User: What chemical problem does a binder face on the RelE/ParE family toxin from Nannocystis?

Model: The site is largely helical, with leucines and isoleucines lying beside acidic and basic residues. A binder has to cover the greasy patches while accommodating the charges next to them. All structures and binding outcomes here are computer predictions, not measurements.

User: The target is: MSLPVRLSHFALADLSALYAFRDNLHPHGTHLRRLQLDLAIERLIRQIQEFPLAYPPWRANVRRIIHPRFFLAIFYTVPQDHIVVLGITDQRQDPRRLRFTAR

The starting nanobody is: QVQLVESGGGLVQAGGSLRLSCAASGNIDLFGTMGWYRQTPGSQRELVATIRIVLGAFAGNTNYVDSVKGRFTISGDNAKNTVYLQMSSLKPEDTAVYYCNLADRKRVGGPSEEYWGQGTQVTVSS

In silico complex, binder last:
């Protein structure tokens, strides 16, 4: 059984912004590029579910996992057997777009 | 098991608007698509609009058949697991039974489990 995954409201907004940002970087992008992003997100989520505490804290209790080939970063916490995704960003985006606050 | 409940169909004059809703009950997997198909008698169901599900959320990736682009908008409410189809500038050729569809997947690119609503009639008069 994989740990349950929940998205904060900021992470929900991040998903929409992430796909729009990548489409603008590659305006002639194909269905294949969107599928590759889906697979990259899935891979990182599965790694977090399998090894939730393997990645060092980024700030306070927030952890960060990176997919370097896609510049994809996922920010998450692990409260009591749950994974809470706080942010999903392309590392080429403006860092001020991180809307969550670490405790 | 997922159940889909559509609402919002009806009779409207050409140029008018309708908003269809489709609420999903039950557990939705992390990946998939949800959206609308339509069918007239004697024809196959035709895709109208879809929105993608990523990590259990409607992620803003949308797809539309060319004949409705600019007139129809699909959107989602993650708190209610509900998708909406806002239909504007309706034409008589939009008359059909509209079916909600969920294609639910445990893995990206893997097999999907499909669910269909009961259908709701949209009739656009001249």
């Amino acid at each position: 059984m994989s740990l349950p995954v929940r998205l904060s409201h900021f992470a929900l907004a991040d998903l929409s912004a992430l796909y729009a940002f990548r489409d603008n970087l590659h305006p002639h992008g194909t269905h294949l590029r969107r599928l590759q992003l889906d697979l990259a997100i899935e891979r990182l989520i599965r790694q977090i579910q399998e090894f939730p505490l393997a990645y060092p804290p980024w700030r306070a209790n927030v952890r960060r996992i990176i997919h370097p080939r896609f510049f994809l970063a996922i920010f998450y916490t692990v409260p009591q057997d749950h994974i809470v995704v706080l942010g999903i960003t392309d590392q080429r985006q403006d860092p001020r777009r991180l809307r969550f606050t670490a405790r | 098991q997922v159940q889909l409940v559509e609402s919002g169909g009806g009779l409207v004059q050409a140029g008018g608007s309708l908003r269809l809703s489709c609420a999903a009950s039950g557990n939705i997997d992390l990946f998939g698509t949800m959206g609308w198909y339509r069918q007239t008698p004697g024809s196959q169901r035709e895709l109208v609009a879809t929105i993608r599900i990523v990590l259990g959320a409607f992620a803003g990736n949308t797809n539309y058949v060319d004949s409705v682009k600019g007139r129809f908008t699909i959107s989602g409410d993650n708190a209610k697991n509900t998708v909406y189809l806002q239909m504007s500038s309706l034409k008589p050729e939009d008359t059909a039974v509209y079916y909600c569809n969920l294609a639910d997947r445990k893995r990206v690119g893997g097999p999907s489990e499909e669910y269909w609503g009961q259908g709701t009639q949209v009739t656009v008069s001249s």

Numbering runs sequentially along each chain, without an antibody scheme. Each step mutates the reference, the best design so far. Is arginine 52 to methionine, in CDR2, predicted to give a better binder?

Model: No, it is predicted to be worse. Arg52 forms a salt bridge with target Asp38, which uncharged methionine cannot do. The variant has no reliable placement on the target, so the charge pair may help position the binder.

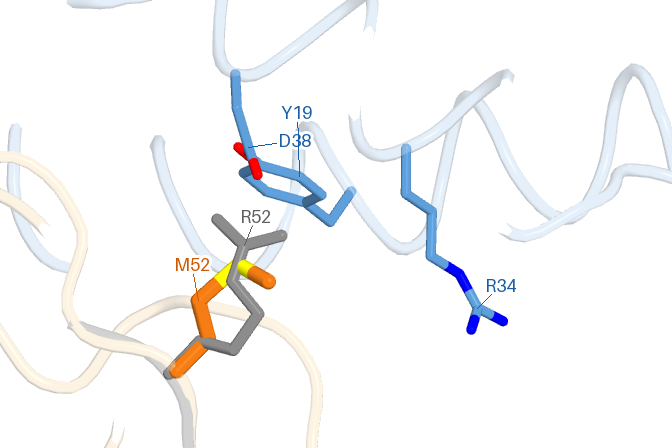
Arginine 52 to methionine, overlaid on the earlier pose near target Tyr19, Arg34 and Asp38, with the old side chain gray, the new orange and target residues blue. These views use one predicted model apiece and draw its polar contacts as dashes; the text counts only contacts that most of the models share.

User: Would you expect leucine 55 to phenylalanine, also in CDR2, to destabilise the complex?

Model: Yes, it is likely destabilised. Leu55 nestles against target Leu7, Ile41 and Ile45, while the variant's binding position is uncertain. Phenylalanine is hydrophobic too, but its broad ring may fit this patch poorly.

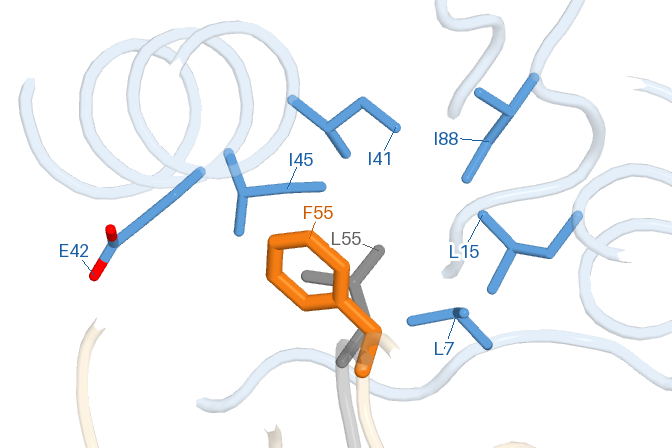
Leucine 55 to phenylalanine, with target Leu7, Ile41 and Ile45.

User: Characterise the effect of alanine 57 to tyrosine, in the same loop.

Model: Favourable: predicted binding improves, and this becomes the reference. Ala57 only grazes target Leu7, Leu12 and Leu15. Tyrosine lies against Leu7 and Leu12 and hydrogen bonds to the Leu7 backbone, plausibly satisfying a polar group while covering greasy surface. Elsewhere, binder Phe31 gains contact with target Asp38, and binder Asn78 leaves Leu12.

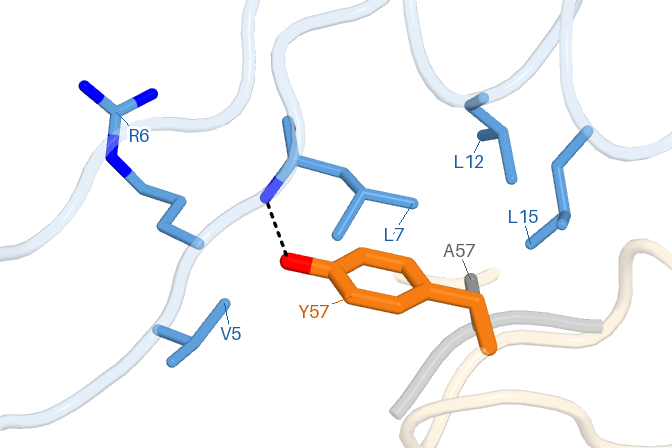
Alanine 57 to tyrosine, with target Leu7, Leu12 and Leu15.

User: Does tyrosine 57 to asparagine retain, exceed or fall short of the reference's binding?

Model: It falls far short in the prediction. Asparagine still touches target Leu12 but loses both the packing and the hydrogen bond with Leu7, probably for lack of reach. Binder Arg52 also comes near the like-charged target Arg34. A new backbone hydrogen bond between binder Lys106 and target Arg46 does not appear to compensate.

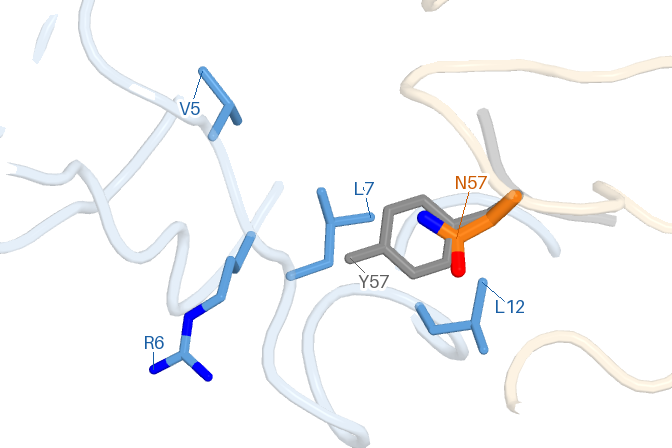
Tyrosine 57 to asparagine, with target Arg6, Leu7 and Leu12.

User: Does arginine 52 to tryptophan cost affinity?

Model: Yes, the predicted loss is large. The salt bridge to target Asp38 is gone, and no dependable pose emerges. A bulky ring seems no substitute for a positive charge.

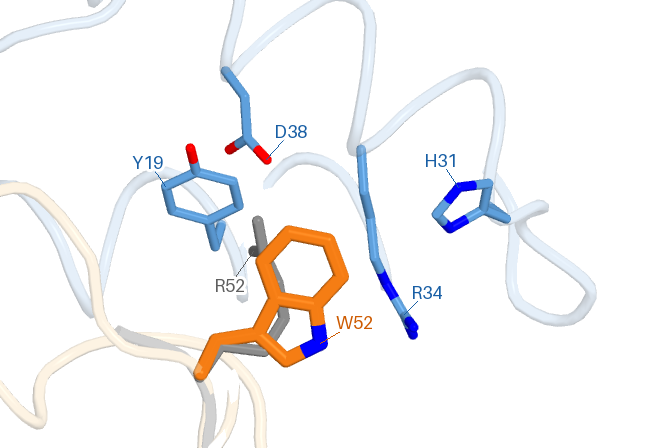
Arginine 52 to tryptophan, overlaid on the earlier pose near target Tyr19, Arg34 and Asp38.

User: Is arginine 107 to isoleucine, in CDR3, expected to bind better?

Model: No, it is predicted to be much worse. Arg107 rests against target Arg46 despite their like charges, whereas isoleucine finds no lasting contact. The binder shifts, losing the hydrogen bonds from its Tyr57 to target Leu7 and its Ala59 to target Ser16. Arginine's long side chain may support the pose enough to outweigh any repulsion.

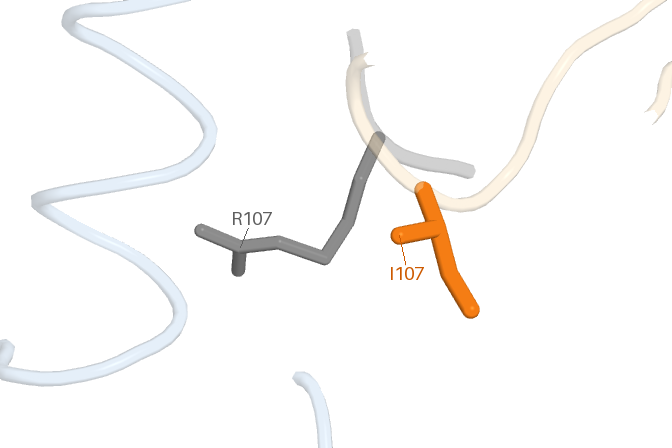
Arginine 107 to isoleucine, with the old binder overlaid on the new pose and no target residue close enough to draw.

User: Should valine 108 to glycine, next door, destabilise the complex?

Model: Yes, that is the prediction. Val108 sits against target Leu35, Asp38, Leu39 and Glu42, with a backbone hydrogen bond to Glu42. Glycine merely brushes target Ser2 and Arg46 in a shifted pose, and binder Tyr57 loses its hydrogen bond. Removing the side chain probably sacrifices packing and loosens the loop.

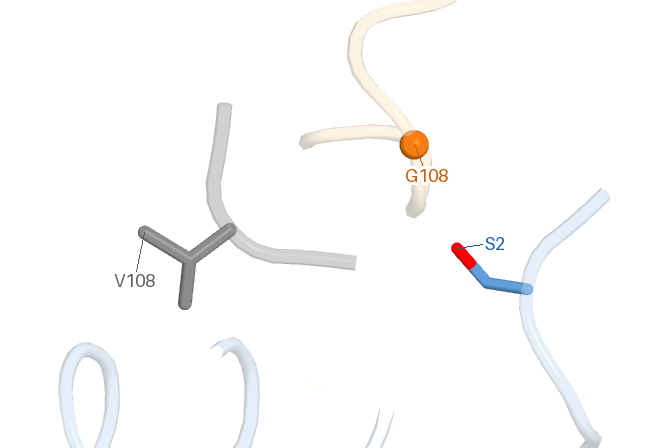
Valine 108 to glycine, with the old binder overlaid on the new pose near target Ser2.

User: How would you characterise arginine 52 to valine?

Model: Unfavourable: predicted binding suffers. Short, neutral valine makes no consistent contact in place of the salt bridge to target Asp38. Methionine, tryptophan and valine differ widely in shape, so the missing charge is the likeliest common cause.

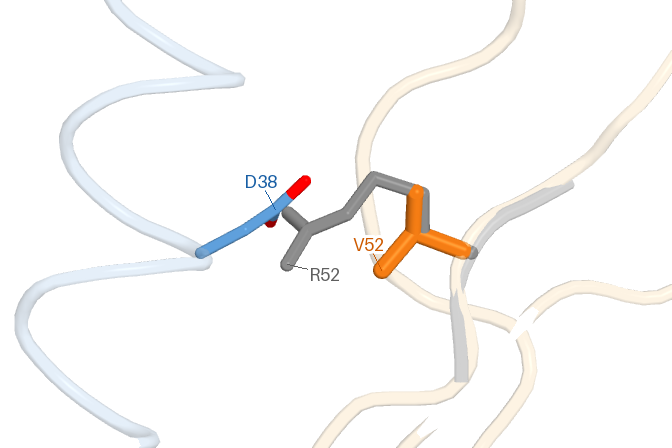
Arginine 52 to valine, with the old binder overlaid on the new pose near target Asp38.

User: Where does serine 112 to alanine, in CDR3, stand against the reference?

Model: It retains about the same predicted binding, and the reference stays. Neither residue holds a contact with the target. Binder Arg107 stops packing against target Arg46, with little apparent cost.

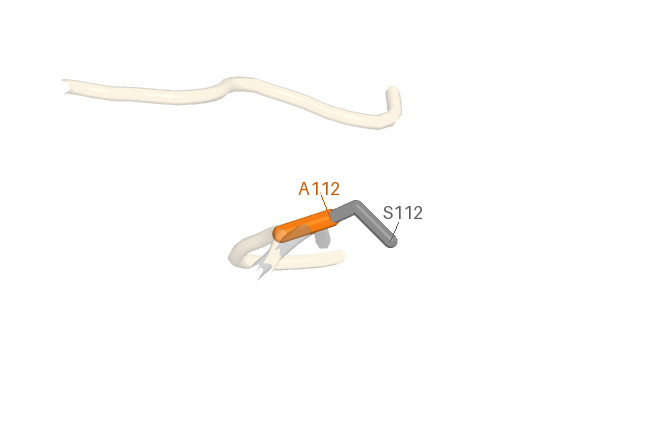
Serine 112 to alanine, with no target residue close enough to draw.

User: Does phenylalanine 31 to arginine, in CDR1, lose affinity?

Model: Yes, predicted affinity drops sharply. Phe31 lies against target Asp38 and Glu42, and the variant cannot be placed with confidence. Although those neighbours are acidic, they may offer a packing surface for a ring more than a partner for a charge.

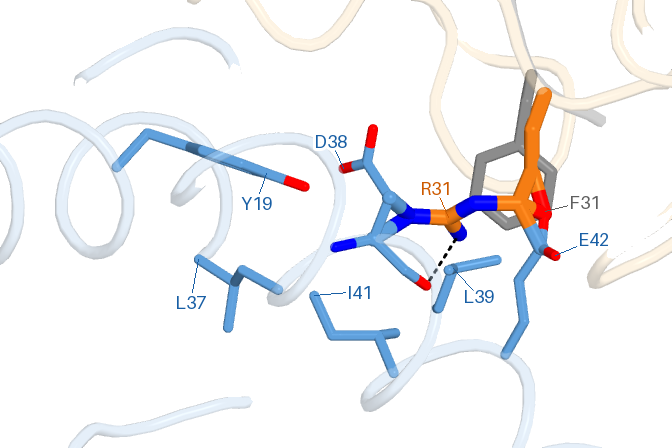
Phenylalanine 31 to arginine, with target Asp38, Ile41 and Glu42.

User: Is tyrosine 57 to tryptophan predicted to be the better binder?

Model: No, it is predicted to be worse. Tryptophan keeps target Leu12 but gives up the packing and hydrogen bond with Leu7. The pose moves: binder Phe31 trades target Asp38 for Ile41 and Ile45, while binder Val54 and Ala59 lose their respective links to target Tyr19 and Ser16. Tyrosine's shape and hydroxyl seem to matter more than bulk.

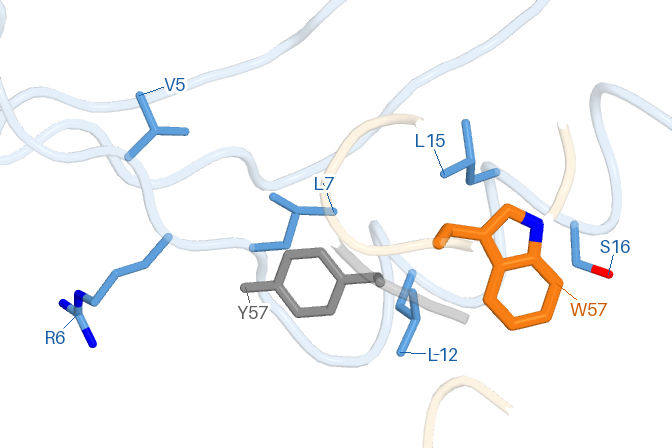
Tyrosine 57 to tryptophan, with target Leu7, Leu12 and Ser16.

User: Would you expect arginine 107 to glutamate to destabilise the complex?

Model: Yes, the complex is likely less stable. Glutamate could in principle pair with target Arg46, which Arg107 lies against, but the binder shifts and it only skims target Ser2 and Gln49. Binder Phe31 also leaves target Asp38. The contacts do not fully explain arginine's advantage, though acidic target Glu42 nearby may contribute.

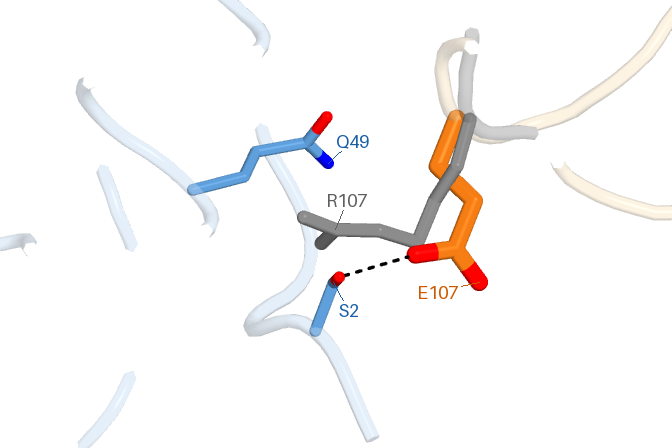
Arginine 107 to glutamate, with the old binder overlaid on the new pose near target Ser2 and Gln49.

User: What is the effect of leucine 55 to tyrosine?

Model: Strongly unfavourable, by the prediction. In the reference, Leu55 touches target Ile41 and Ile45; tyrosine keeps only Ile45, and binder Arg107 no longer rests on target Arg46. As with phenylalanine, a ring seems ill-fitting, and the hydroxyl may add a penalty in these greasy surroundings.

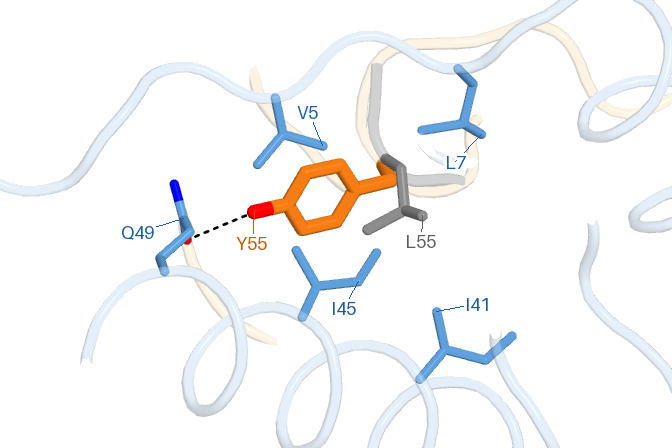
Leucine 55 to tyrosine, with target Leu7, Ile41 and Ile45.

User: Does phenylalanine 31 to asparagine match, exceed or fall short of the reference?

Model: Its predicted binding falls far short. The ring's packing against target Asp38 and Glu42 gives way to an uncertain pose. A small polar amide probably covers too little of the helix.

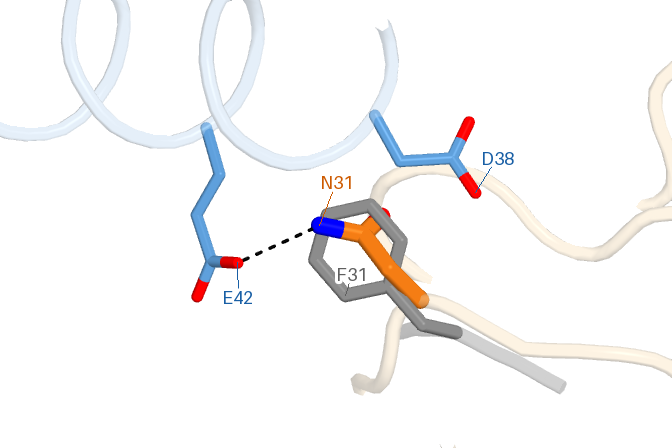
Phenylalanine 31 to asparagine, with target Asp38 and Glu42.

User: Is affinity lost with phenylalanine 31 to methionine?

Model: Yes, a large loss is predicted. Again the ring on target Asp38 and Glu42 is removed, and no trustworthy pose remains. Methionine is hydrophobic but flexible, which suggests that a flat, rigid surface matters here.

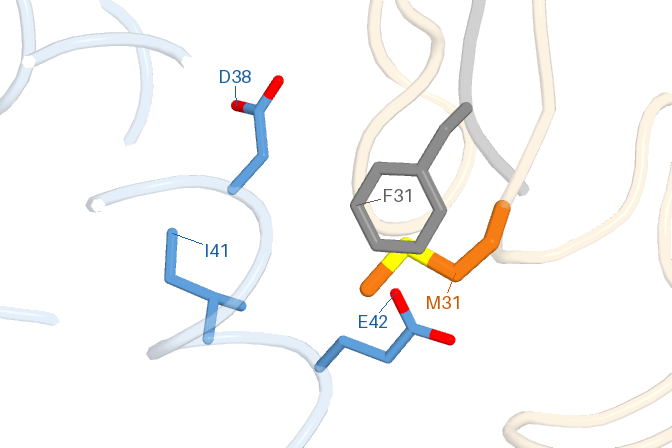
Phenylalanine 31 to methionine, with target Asp38, Ile41 and Glu42.

User: Is valine 108 to proline predicted to bind better?

Model: Yes, it is predicted to be better and becomes the reference. Proline keeps the packing on target Asp38, Leu39 and Glu42, though not the Leu35 contact or the backbone hydrogen bond. Binder Arg107 switches its packing from target Arg46 to Glu42. Proline restricts the backbone where glycine frees it, so it may hold the loop in a useful shape.

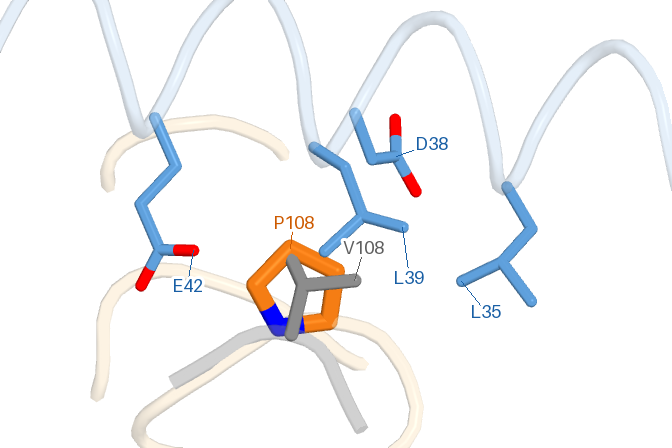
Valine 108 to proline, with target Leu35, Asp38, Leu39 and Glu42.

User: Would phenylalanine 31 to tryptophan destabilise the complex?

Model: No, it is likely stabilised, and this is the new reference. Tryptophan keeps target Asp38 and Glu42 and also reaches Ile41, although binder Arg107 stops packing on Glu42. The larger ring probably preserves the flat face that arginine, asparagine and methionine lack while burying more hydrophobic surface.

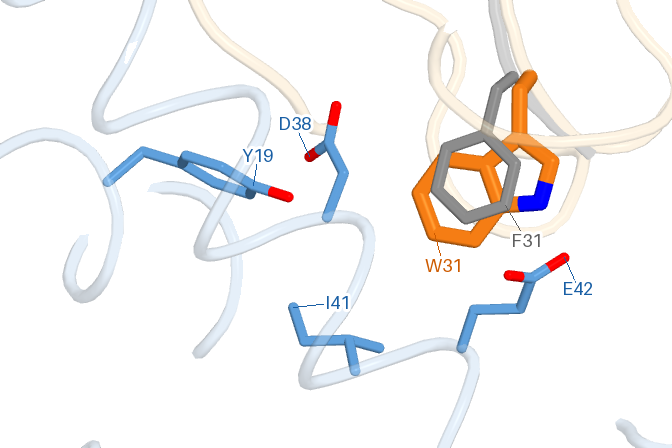
Phenylalanine 31 to tryptophan, with target Asp38, Ile41 and Glu42.

User: Characterise serine 112 to alanine in this new reference.

Model: Neutral: predicted binding is essentially unaltered, so the serine stays. Neither side chain engages the target steadily, which suggests the hydroxyl contributes little.

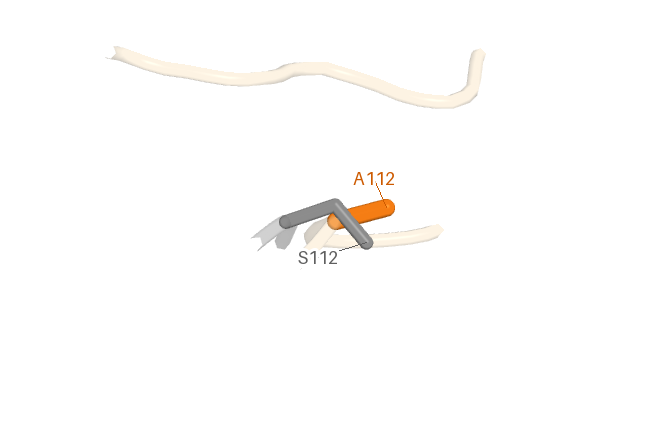
Serine 112 to alanine in the updated reference, with no target residue close enough to draw.

User: Which design is best overall?

Model: The one combining alanine 57 to tyrosine, valine 108 to proline and phenylalanine 31 to tryptophan. It is predicted to bind far better than the start, though its modelled interface is only moderately certain.

Its sequence is: QVQLVESGGGLVQAGGSLRLSCAASGNIDLWGTMGWYRQTPGSQRELVATIRIVLGYFAGNTNYVDSVKGRFTISGDNAKNTVYLQMSSLKPEDTAVYYCNLADRKRPGGPSEEYWGQGTQVTVSS

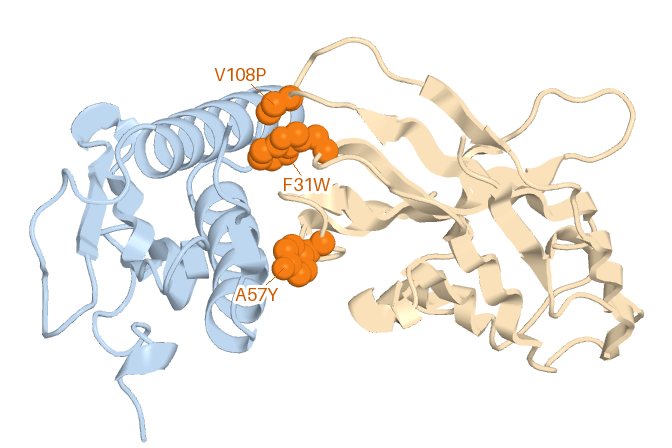
The whole final complex, with the target pale blue, the binder pale orange and side chains that differ from the start as orange spheres.

User: What does this target want from a binder?

Model: The predictions favour shape-matched packing held in place by polar contacts. In CDR2, that means arginine at 52 for target Asp38, leucine at 55 for Leu7, Ile41 and Ile45, and tyrosine at 57 to cover Leu7 and Leu12 while bonding to the Leu7 backbone. Binder Val54, Ala59 and Asn61, untested here, complete the contact around target Leu15, Ser16, Tyr19 and Asp23.

Along the target helix bearing Asp38 and Glu42, they favour a large aromatic at binder position 31, a compact, rigid proline at 108, and arginine at 107, which in the final model forms a salt bridge with Glu42 despite lying near Arg46. Position 112 accepts serine or alanine.

They disfavour uncharged residues at 52, aromatic rings at 55, asparagine or tryptophan at 57, non-aromatic residues at 31, glycine at 108, and isoleucine or glutamate at 107.